The target is a DUF4258 domain-containing protein from Chloroflexota, possibly a single domain of it: MTWEEIKLQVSNEAKQLLEERHILEDEVRQVIHHAETEGEKLYLPDENRYLAKLGIGKATFYVEYSIEDGNYIVRSAYAHKAEIKG

The starting binder is a nanobody of 115 residues: QVQLQESGGGLVQAGGSLRLSCAASGSISSLSVWTWYRQAPGKQREWVATMFSFGATYYASSVEGRFTLSRDNAKNTVYLQMNSLKPEDTAVYYCNLLDGDGEYWGQGTQVTVSS

The two are predicted to dock like this:
């Protein structure tokens, strides 16, 4: 599965947040794809909710999401422009 | 400029507990993101826990239910309470802070869990 094949569901609230923060849905797809293929994600206890991150360009993107019936429900996203060092 | 200081690491028997601290010197914003990573010898760095936006906390499945991330805003400090420790928790634990455009790392603190 490629990142372009990630099926997002984006609520009206999440759409507003992405627009306000200038985050593209394709960036969200890339972040979720990385989390799901590499297993690099965190969990919110007792909830169907995950946190993923990925560096794209000069920013680190964080995406909070849920999984339902093969769809990825976008809850929130945040971009942090930072110098990433290992 | 922010500097991070980890403390609280050490040697503990399996089943025991440790509390790691990461204190920031300097001013930090209310929108900071605090993360703990760990790295065992010869392994990739593992994302362990993040306190993201407005106090929400997320954990790796391997530590969920055993580790708790918290903070004391008055001291600019986050804590990682580690309970029911296992030998596989042995690693150097690193604190990471994202604040504004800055990313800051601590020096790491060693945690060793004996069987």
């Amino acid at each position: 599965m490629t990142w372009e094949e990630i099926k997002l569901q984006v609520s009206n609230e999440a759409k507003q947040l992405l627009e306000e923060r200038h985050i593209l849905e394709d960036e969200v797809r890339q972040v979720i794809h990385h989390a799901e293929t590499e297993g690099e994600k965190l969990y919110l206890p007792d909830e169907n909710r995950y946190l993923a991150k990925l560096g794209i360009g000069k920013a680190t993107f964080y995406v909070e999401y849920s999984i339902e019936d093969g769809n990825y429900i976008v809850r929130s996203a945040y971009a942090h422009k930072a110098e990433i060092k290992g | 400029q922010v500097q991070l200081q980890e403390s609280g690491g050490g040697l503990v028997q399996a089943g025991g507990s440790l509390r790691l601290s990461c204190a920031a010197s300097g001013s930090i914003s209310s929108l900071s993101v605090w993360t703990w990573y760990r790295q065992a010898p010869g392994k990739q760095r593992e994302w362990v826990a993040t306190m993201f936006s407005f106090g929400a906390t997320y954990y790796a499945s391997s530590v969920e239910g055993r580790f708790t991330l918290s903070r004391d805003n008055a001291k600019n400090t986050v804590y990682l309470q580690m309970n029911s420790l296992k030998p596989e928790d042995t690693a150097v634990y690193y604190c990471n802070l994202l604040d504004g455009d800055g990313e800051y790392w601590g020096q790491g603190t060693q945690v060793t869990v004996s069987s």

The site is a set of target strands carrying Leu42, Tyr43, Leu51, Tyr62, Glu64 and His80, together with neighbouring loops. The nanobody meets it with framework residues and two of its variable loops, CDR2 and CDR3. Numbering runs sequentially along each chain, not by an antibody scheme. Every structure and outcome here comes from computation rather than measurement. Each mutant is built on, and compared with, the current lead, which at first is the starting binder.

## Asparagine at 59

What happens when binder tyrosine 59 goes to asparagine? The mutant ranks far worse. In CDR2, Tyr59 makes a backbone hydrogen bond with target Tyr43 and rests against target Pro45. With asparagine, no reliable complex is predicted. Asparagine has the same backbone groups, so the side chain seems to matter too.

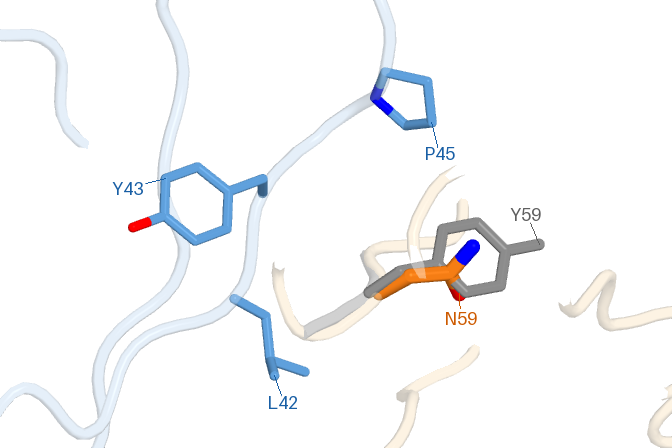
Tyrosine 59 to asparagine, overlaid on the earlier pose near target Tyr43 and Pro45, with the old side chain gray, the new one orange and target residues blue. Dashes in these pictures mark polar contacts in a single prediction; the text goes by what most predictions agree on, which may be fewer bonds.

## Tyrosine at 103

How does glutamate 103 to tyrosine fare in CDR3? It ranks worse. Glu103 hydrogen-bonds to the backbone of target Ile84, whereas tyrosine bonds to target Thr60 and leans on Ala82. Elsewhere, binder Tyr59 and Ser61 lose their packing with target Pro45 and Tyr43, suggesting that the ring shifts the whole fit.

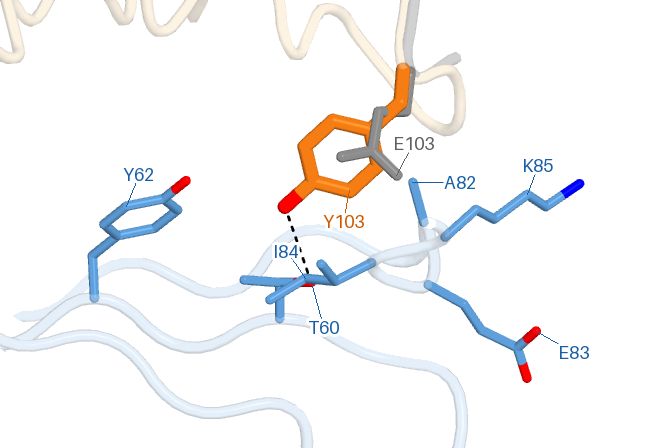
Glutamate 103 to tyrosine, with target Thr60, Ala82 and Ile84.

## Aspartate at 50

What about threonine 50 to aspartate, in CDR2? This ranks far worse. Thr50 lies against target Leu51, and the mutant cannot be placed with any certainty. A charge beside leucine probably gives up water without finding a partner.

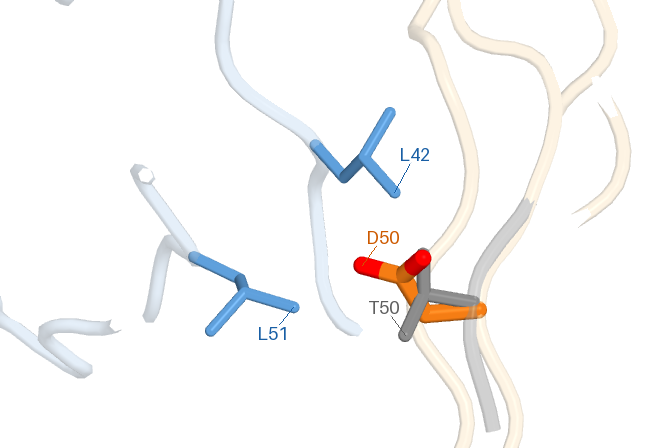
Threonine 50 to aspartate, overlaid on the earlier pose by target Leu42 and Leu51.

## Isoleucine at 50

And threonine 50 to isoleucine? The ranking is again far worse. Isoleucine keeps target Leu51 and also reaches Leu42 and Tyr62, so the contacts do not explain the drop. Taken with aspartate, this suggests a position that needs something both small and uncharged.

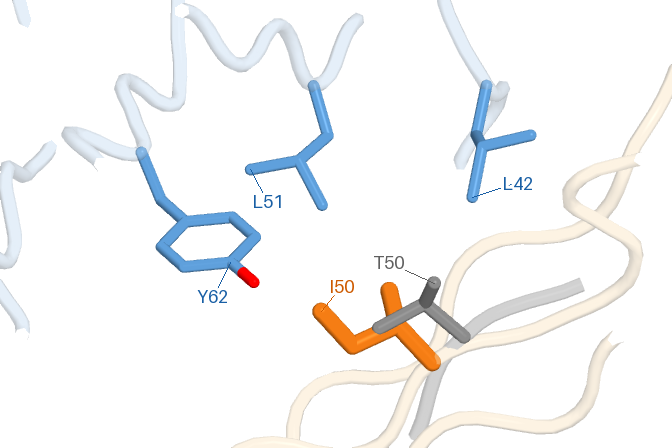
Threonine 50 to isoleucine, among target Leu42, Leu51 and Tyr62.

## Aspartate at 58

Where does tyrosine 58 to aspartate land? It ranks far worse. This CDR2 tyrosine nestles among target residues 42 to 44 and 49 to 51, and hydrogen-bonds to target Glu64. Aspartate gives no dependable pose, plausibly because it removes the ring and brings acid near acid.

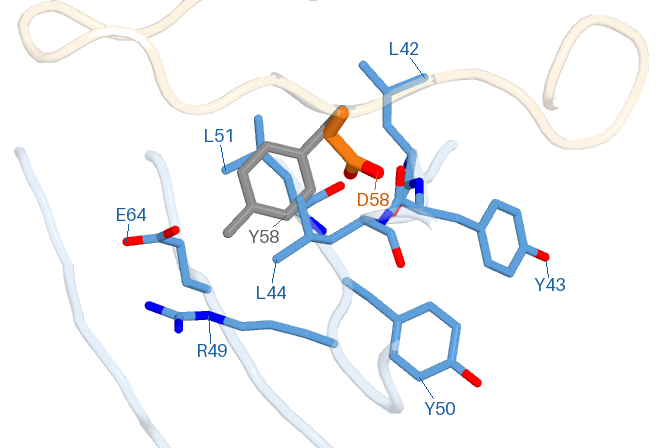
Tyrosine 58 to aspartate, overlaid on the earlier pose with target Leu42, Leu51 and Glu64.

## Tyrosine at 100

What follows from glycine 100 to tyrosine, in CDR3? The result ranks worse. The Gly100 backbone hydrogen-bonds to target His80, while tyrosine only grazes His80 and Lys81. Glycine's flexibility may be what lets the loop make that bond.

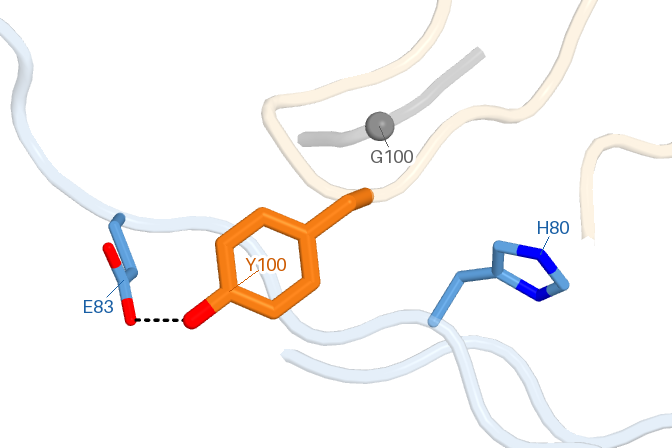
Glycine 100 to tyrosine, with target His80 and Glu83.

## Leucine at 101

How about aspartate 101 to leucine? This CDR3 mutant ranks worse. Asp101 only brushes target residues 81 to 83, but with leucine the binder is modelled in a different pose, with the new side chain against target Leu17. An exposed greasy group may invite a competing arrangement.

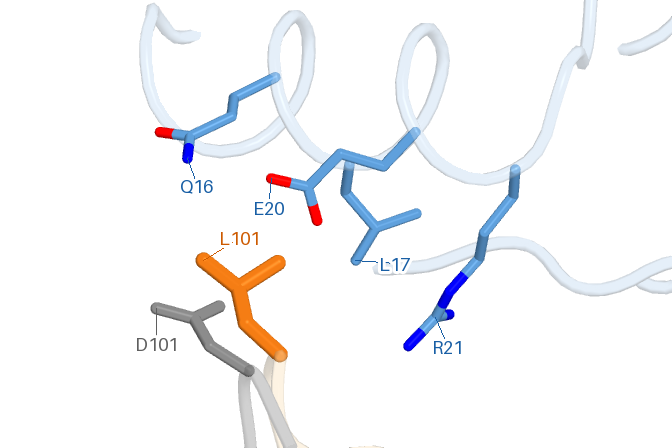
Aspartate 101 to leucine, with the old binder overlaid on the new pose near target Leu17 and Arg21.

## Isoleucine at 99

What does aspartate 99 to isoleucine do? The ranking stays about the same, and the current lead stands. Asp99, in CDR3, has no consistent partner, and isoleucine merely skims target His80, so little appears to be lost or gained.

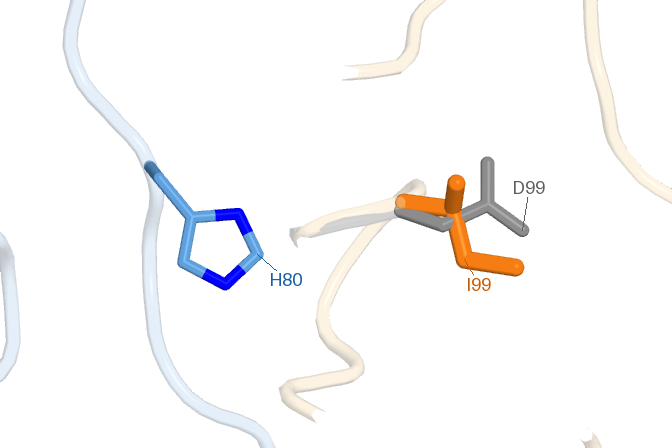
Aspartate 99 to isoleucine, beside target His80.

## Leucine at 59

What comes of tyrosine 59 to leucine? It ranks far worse. No trustworthy complex replaces the one in which Tyr59 meets target Tyr43 and Pro45. Polar asparagine and oily leucine fare alike, so tyrosine's reach or flat shape may count for more than polarity.

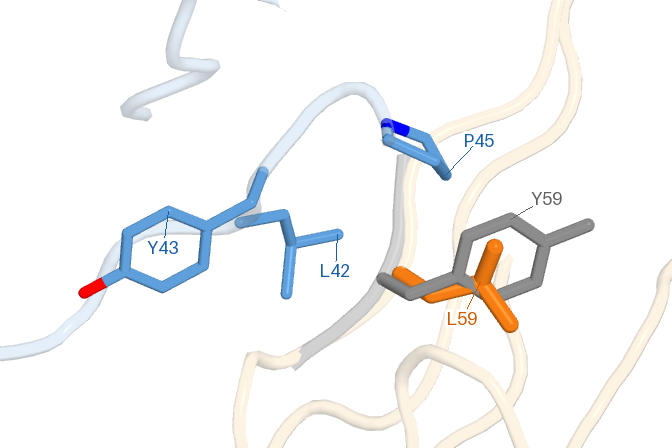
Tyrosine 59 to leucine, overlaid on the earlier pose near target Tyr43 and Pro45.

## Isoleucine at 32, methionine at 52

How do serine 32 to isoleucine and phenylalanine 52 to methionine fare together? The pair ranks better and becomes the current lead. Position 32, in CDR1, has no lasting target contact before or after. In CDR2, Phe52 touches target Leu51, Tyr62, Glu64 and Tyr78, and methionine keeps Leu51 and Tyr78.

Further away, binder Glu103 gains backbone hydrogen bonds with target Glu83 and Lys85, and binder Tyr104 settles against target Gly86. Flexible methionine may let the binder seat differently, but neither substitution is tested alone, so the credit cannot be assigned.

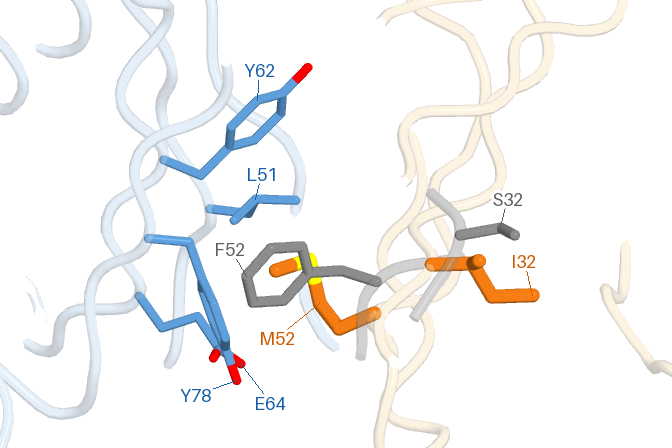
Phenylalanine 52 to methionine and serine 32 to isoleucine, with target Leu51, Tyr62 and Tyr78.

## Glutamate at 58

What of tyrosine 58 to glutamate? The mutant ranks far worse, and its placement is uncertain. Glutamate is longer than aspartate, but it offers no ring to target Leu42 and Leu51 and would normally have no hydrogen to donate to target Glu64.

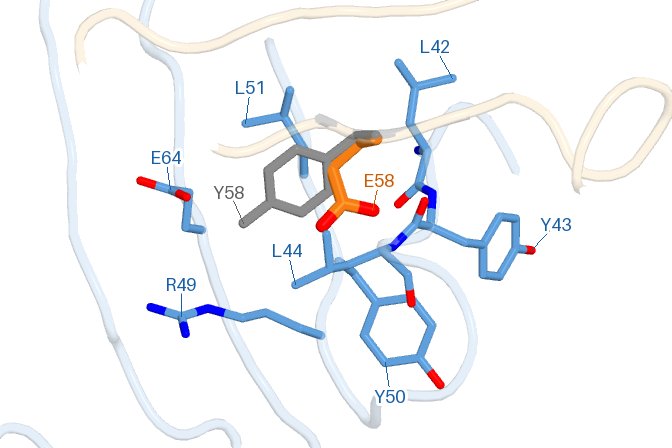
Tyrosine 58 to glutamate, overlaid on the earlier pose with target Leu42, Leu51 and Glu64.

## Arginine at 58

And tyrosine 58 to arginine? This too ranks far worse. Arginine could in principle pair with target Glu64, yet no convincing complex emerges. With both charges faring poorly, the loss of tyrosine's fit is the likelier cause.

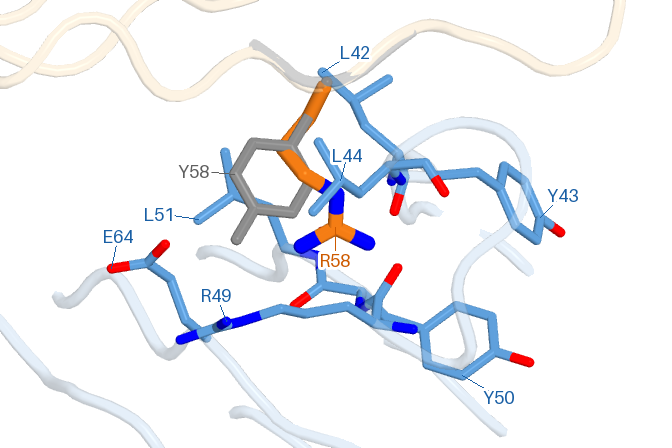
Tyrosine 58 to arginine, overlaid on the earlier pose with target Arg49, Leu51 and Glu64.

## Arginine at 59

Where does tyrosine 59 to arginine fall? It ranks worse. Arginine preserves both the backbone bond to target Tyr43 and the contact with Pro45, perhaps because it is long and ends in a flat group. The visible losses are distant: binder Glu103 releases the backbone of target Lys85, and binder Tyr104 leaves target Gly86.

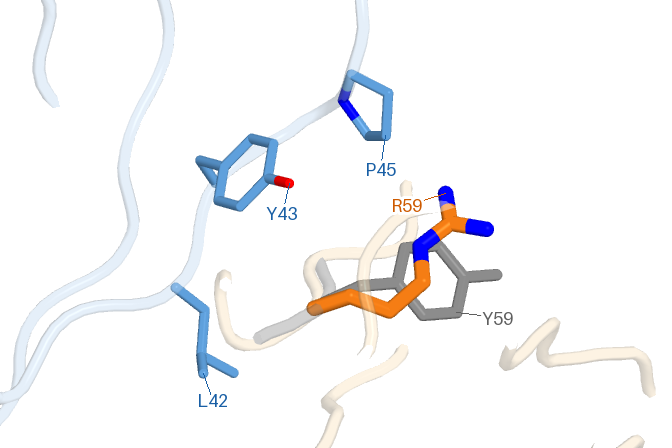
Tyrosine 59 to arginine, with target Tyr43 and Pro45.

## Leucine at 58, tyrosine at 98

What if tyrosine 58 to leucine is combined with leucine 98 to tyrosine? Together they rank far worse. The current lead has Tyr58 bonded to target Glu64 and Leu98, in CDR3, against target Tyr62 and His80. The mutant has no reliable pose. Earlier results make position 58 the suspect, though this pair cannot separate the effects.

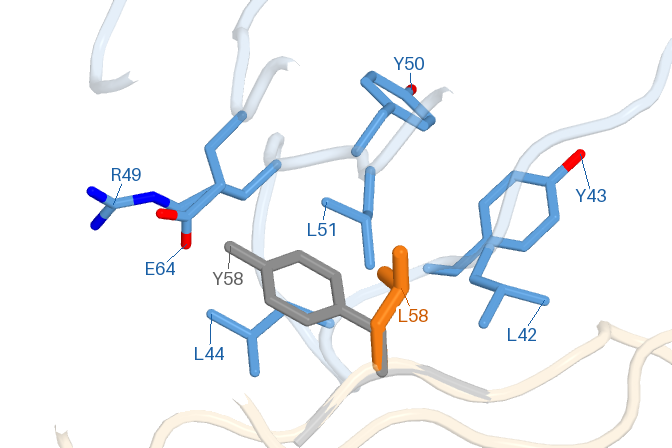
Tyrosine 58 to leucine, overlaid on the earlier pose with target Leu42, Leu51 and Glu64.

## Arginine at 56

How does alanine 56 to arginine turn out? It ranks better and takes over as the current lead. Ala56, in CDR2, scarcely reaches target Glu64. Arginine forms a salt bridge with it and lies along target Leu44 and Arg49, while binder Tyr58 gains a hydrogen bond to Arg49. These gains apparently outweigh having two positive side chains close together.

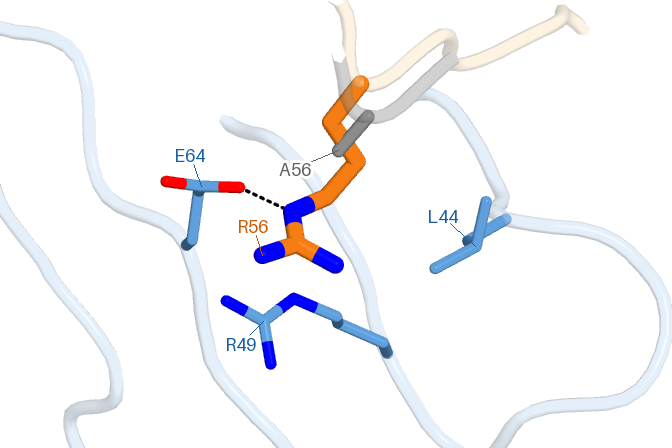
Alanine 56 to arginine, with target Leu44, Arg49 and Glu64.

## Aspartate at 98

What is the effect of leucine 98 to aspartate? The mutant ranks better, and the substitution is carried forward. Leucine simply rests against target Tyr62 and His80. Aspartate stays against both and hydrogen-bonds to them, which likely repays the cost of placing a charge there.

Binder Gly100 and Asp101 also gain backbone hydrogen bonds with target Lys81 and Lys85, respectively, although framework Tyr37 loses its packing with target Lys53.

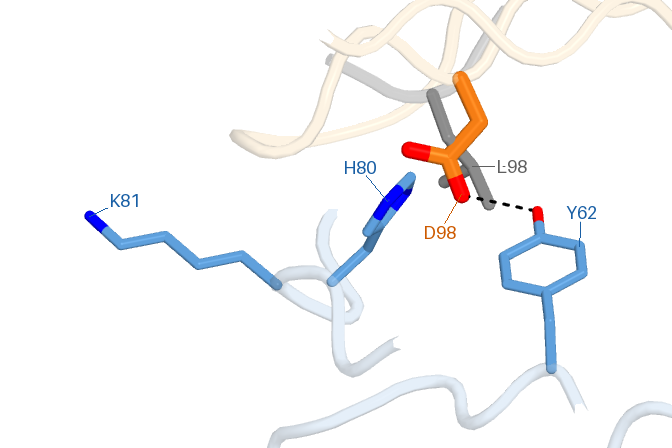
Leucine 98 to aspartate, with target Tyr62, His80 and Lys81.

## Methionine at 104

What does tyrosine 104 to methionine bring? It ranks about level, so the current lead keeps its tyrosine. Either side chain lies against target Lys85 and Gly86. Binder Asp99 gains a salt bridge with Lys85, while binder Asp101 and Trp105 lose backbone bonds to Lys85 and Gly86. The changes may roughly cancel.

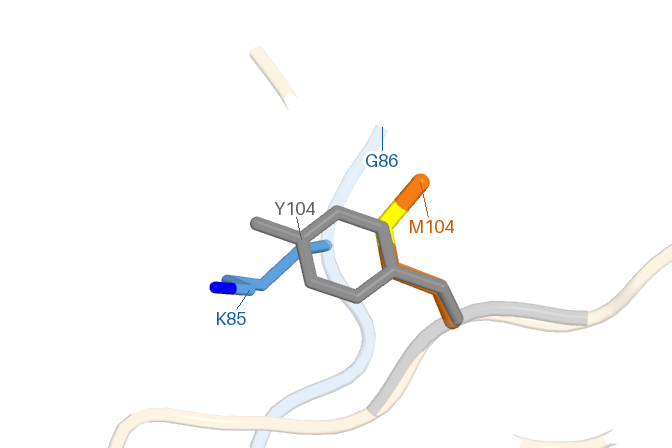
Tyrosine 104 to methionine, with target Lys85 and Gly86.

## Phenylalanine at 101

How does aspartate 101 to phenylalanine compare? It ranks worse. The backbone bond to target Lys85 disappears, and the ring makes only glancing contact with target Lys81 and Ala82. Binder Glu103 gains a salt bridge to target Lys53 but loses its backbone bonds with Glu83 and Lys85, and binder Tyr104 parts from Lys85. Like leucine, phenylalanine seems ill suited to this polar stretch.

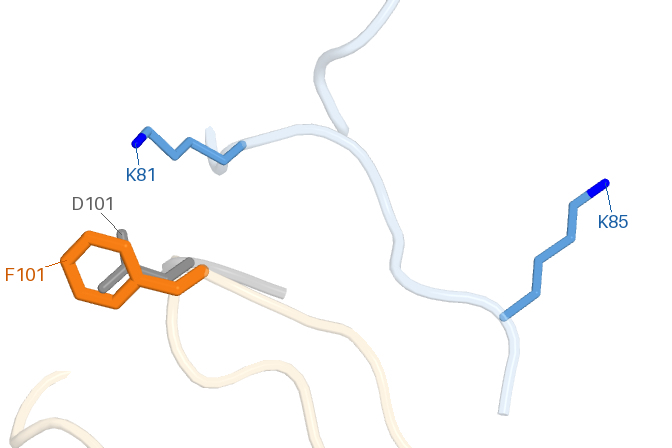
Aspartate 101 to phenylalanine, with target Lys81 and Lys85.

## Glutamate at 102

What happens with glycine 102 to glutamate, in CDR3? The ranking is worse. Glycine lightly touches target Lys81, Glu83 and Lys85, and glutamate only Lys85. Binder Glu103 again finds target Lys53, but binder Asp101 loses its bond to Lys85, and binder Tyr104 and Trp105 let go of Gly86. A side chain here probably bends the loop out of alignment.

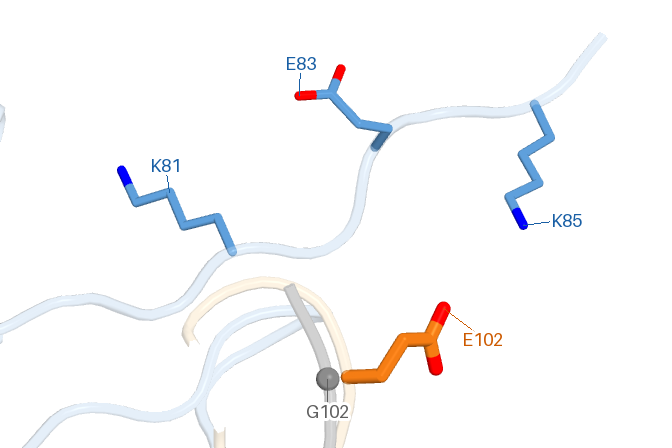
Glycine 102 to glutamate, with target Lys81, Glu83 and Lys85.

## What this target wants

The best design carries serine 32 to isoleucine, phenylalanine 52 to methionine, alanine 56 to arginine and leucine 98 to aspartate. It ranks far better than the start, and its interface is predicted with confidence, though whether it really binds is unknown.

Its sequence is: QVQLQESGGGLVQAGGSLRLSCAASGSISSLIVWTWYRQAPGKQREWVATMMSFGRTYYASSVEGRFTLSRDNAKNTVYLQMNSLKPEDTAVYYCNLDDGDGEYWGQGTQVTVSS

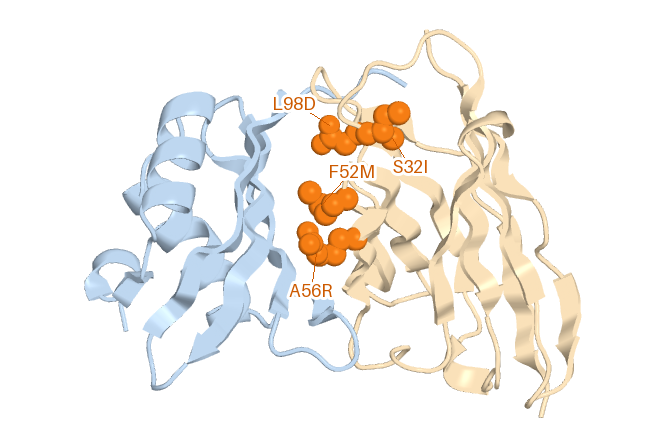
The final complex, with the target pale blue, the binder pale orange and the side chains that differ from the start as orange spheres.

On the target's strands, the predictions favor tyrosine at binder position 58, fitted among target Leu42 and Leu51 and bonded to Arg49 and Glu64. They favor tyrosine at 59, whose backbone pairs with target Tyr43, and small, neutral threonine at 50. Framework Trp47 covers target Leu42 and Leu51 as well, although it is never varied. Methionine at 52 is supported only in company with isoleucine at 32.

Charge is favored where it has a partner: binder Arg56 with target Glu64, and binder Asp98 with target Tyr62 and His80. Along the target's tail, from Lys81 to Gly86, the models favor backbone hydrogen bonds from CDR3, with glycines at 100 and 102 and acidic residues at 101 and 103. Binder positions 99 and 104 look more tolerant.

The predictions argue against replacing Tyr58 or Tyr59, adding charge or bulk at 50, putting hydrophobic side chains at 101 or a ring at 103, and giving up either of those glycines.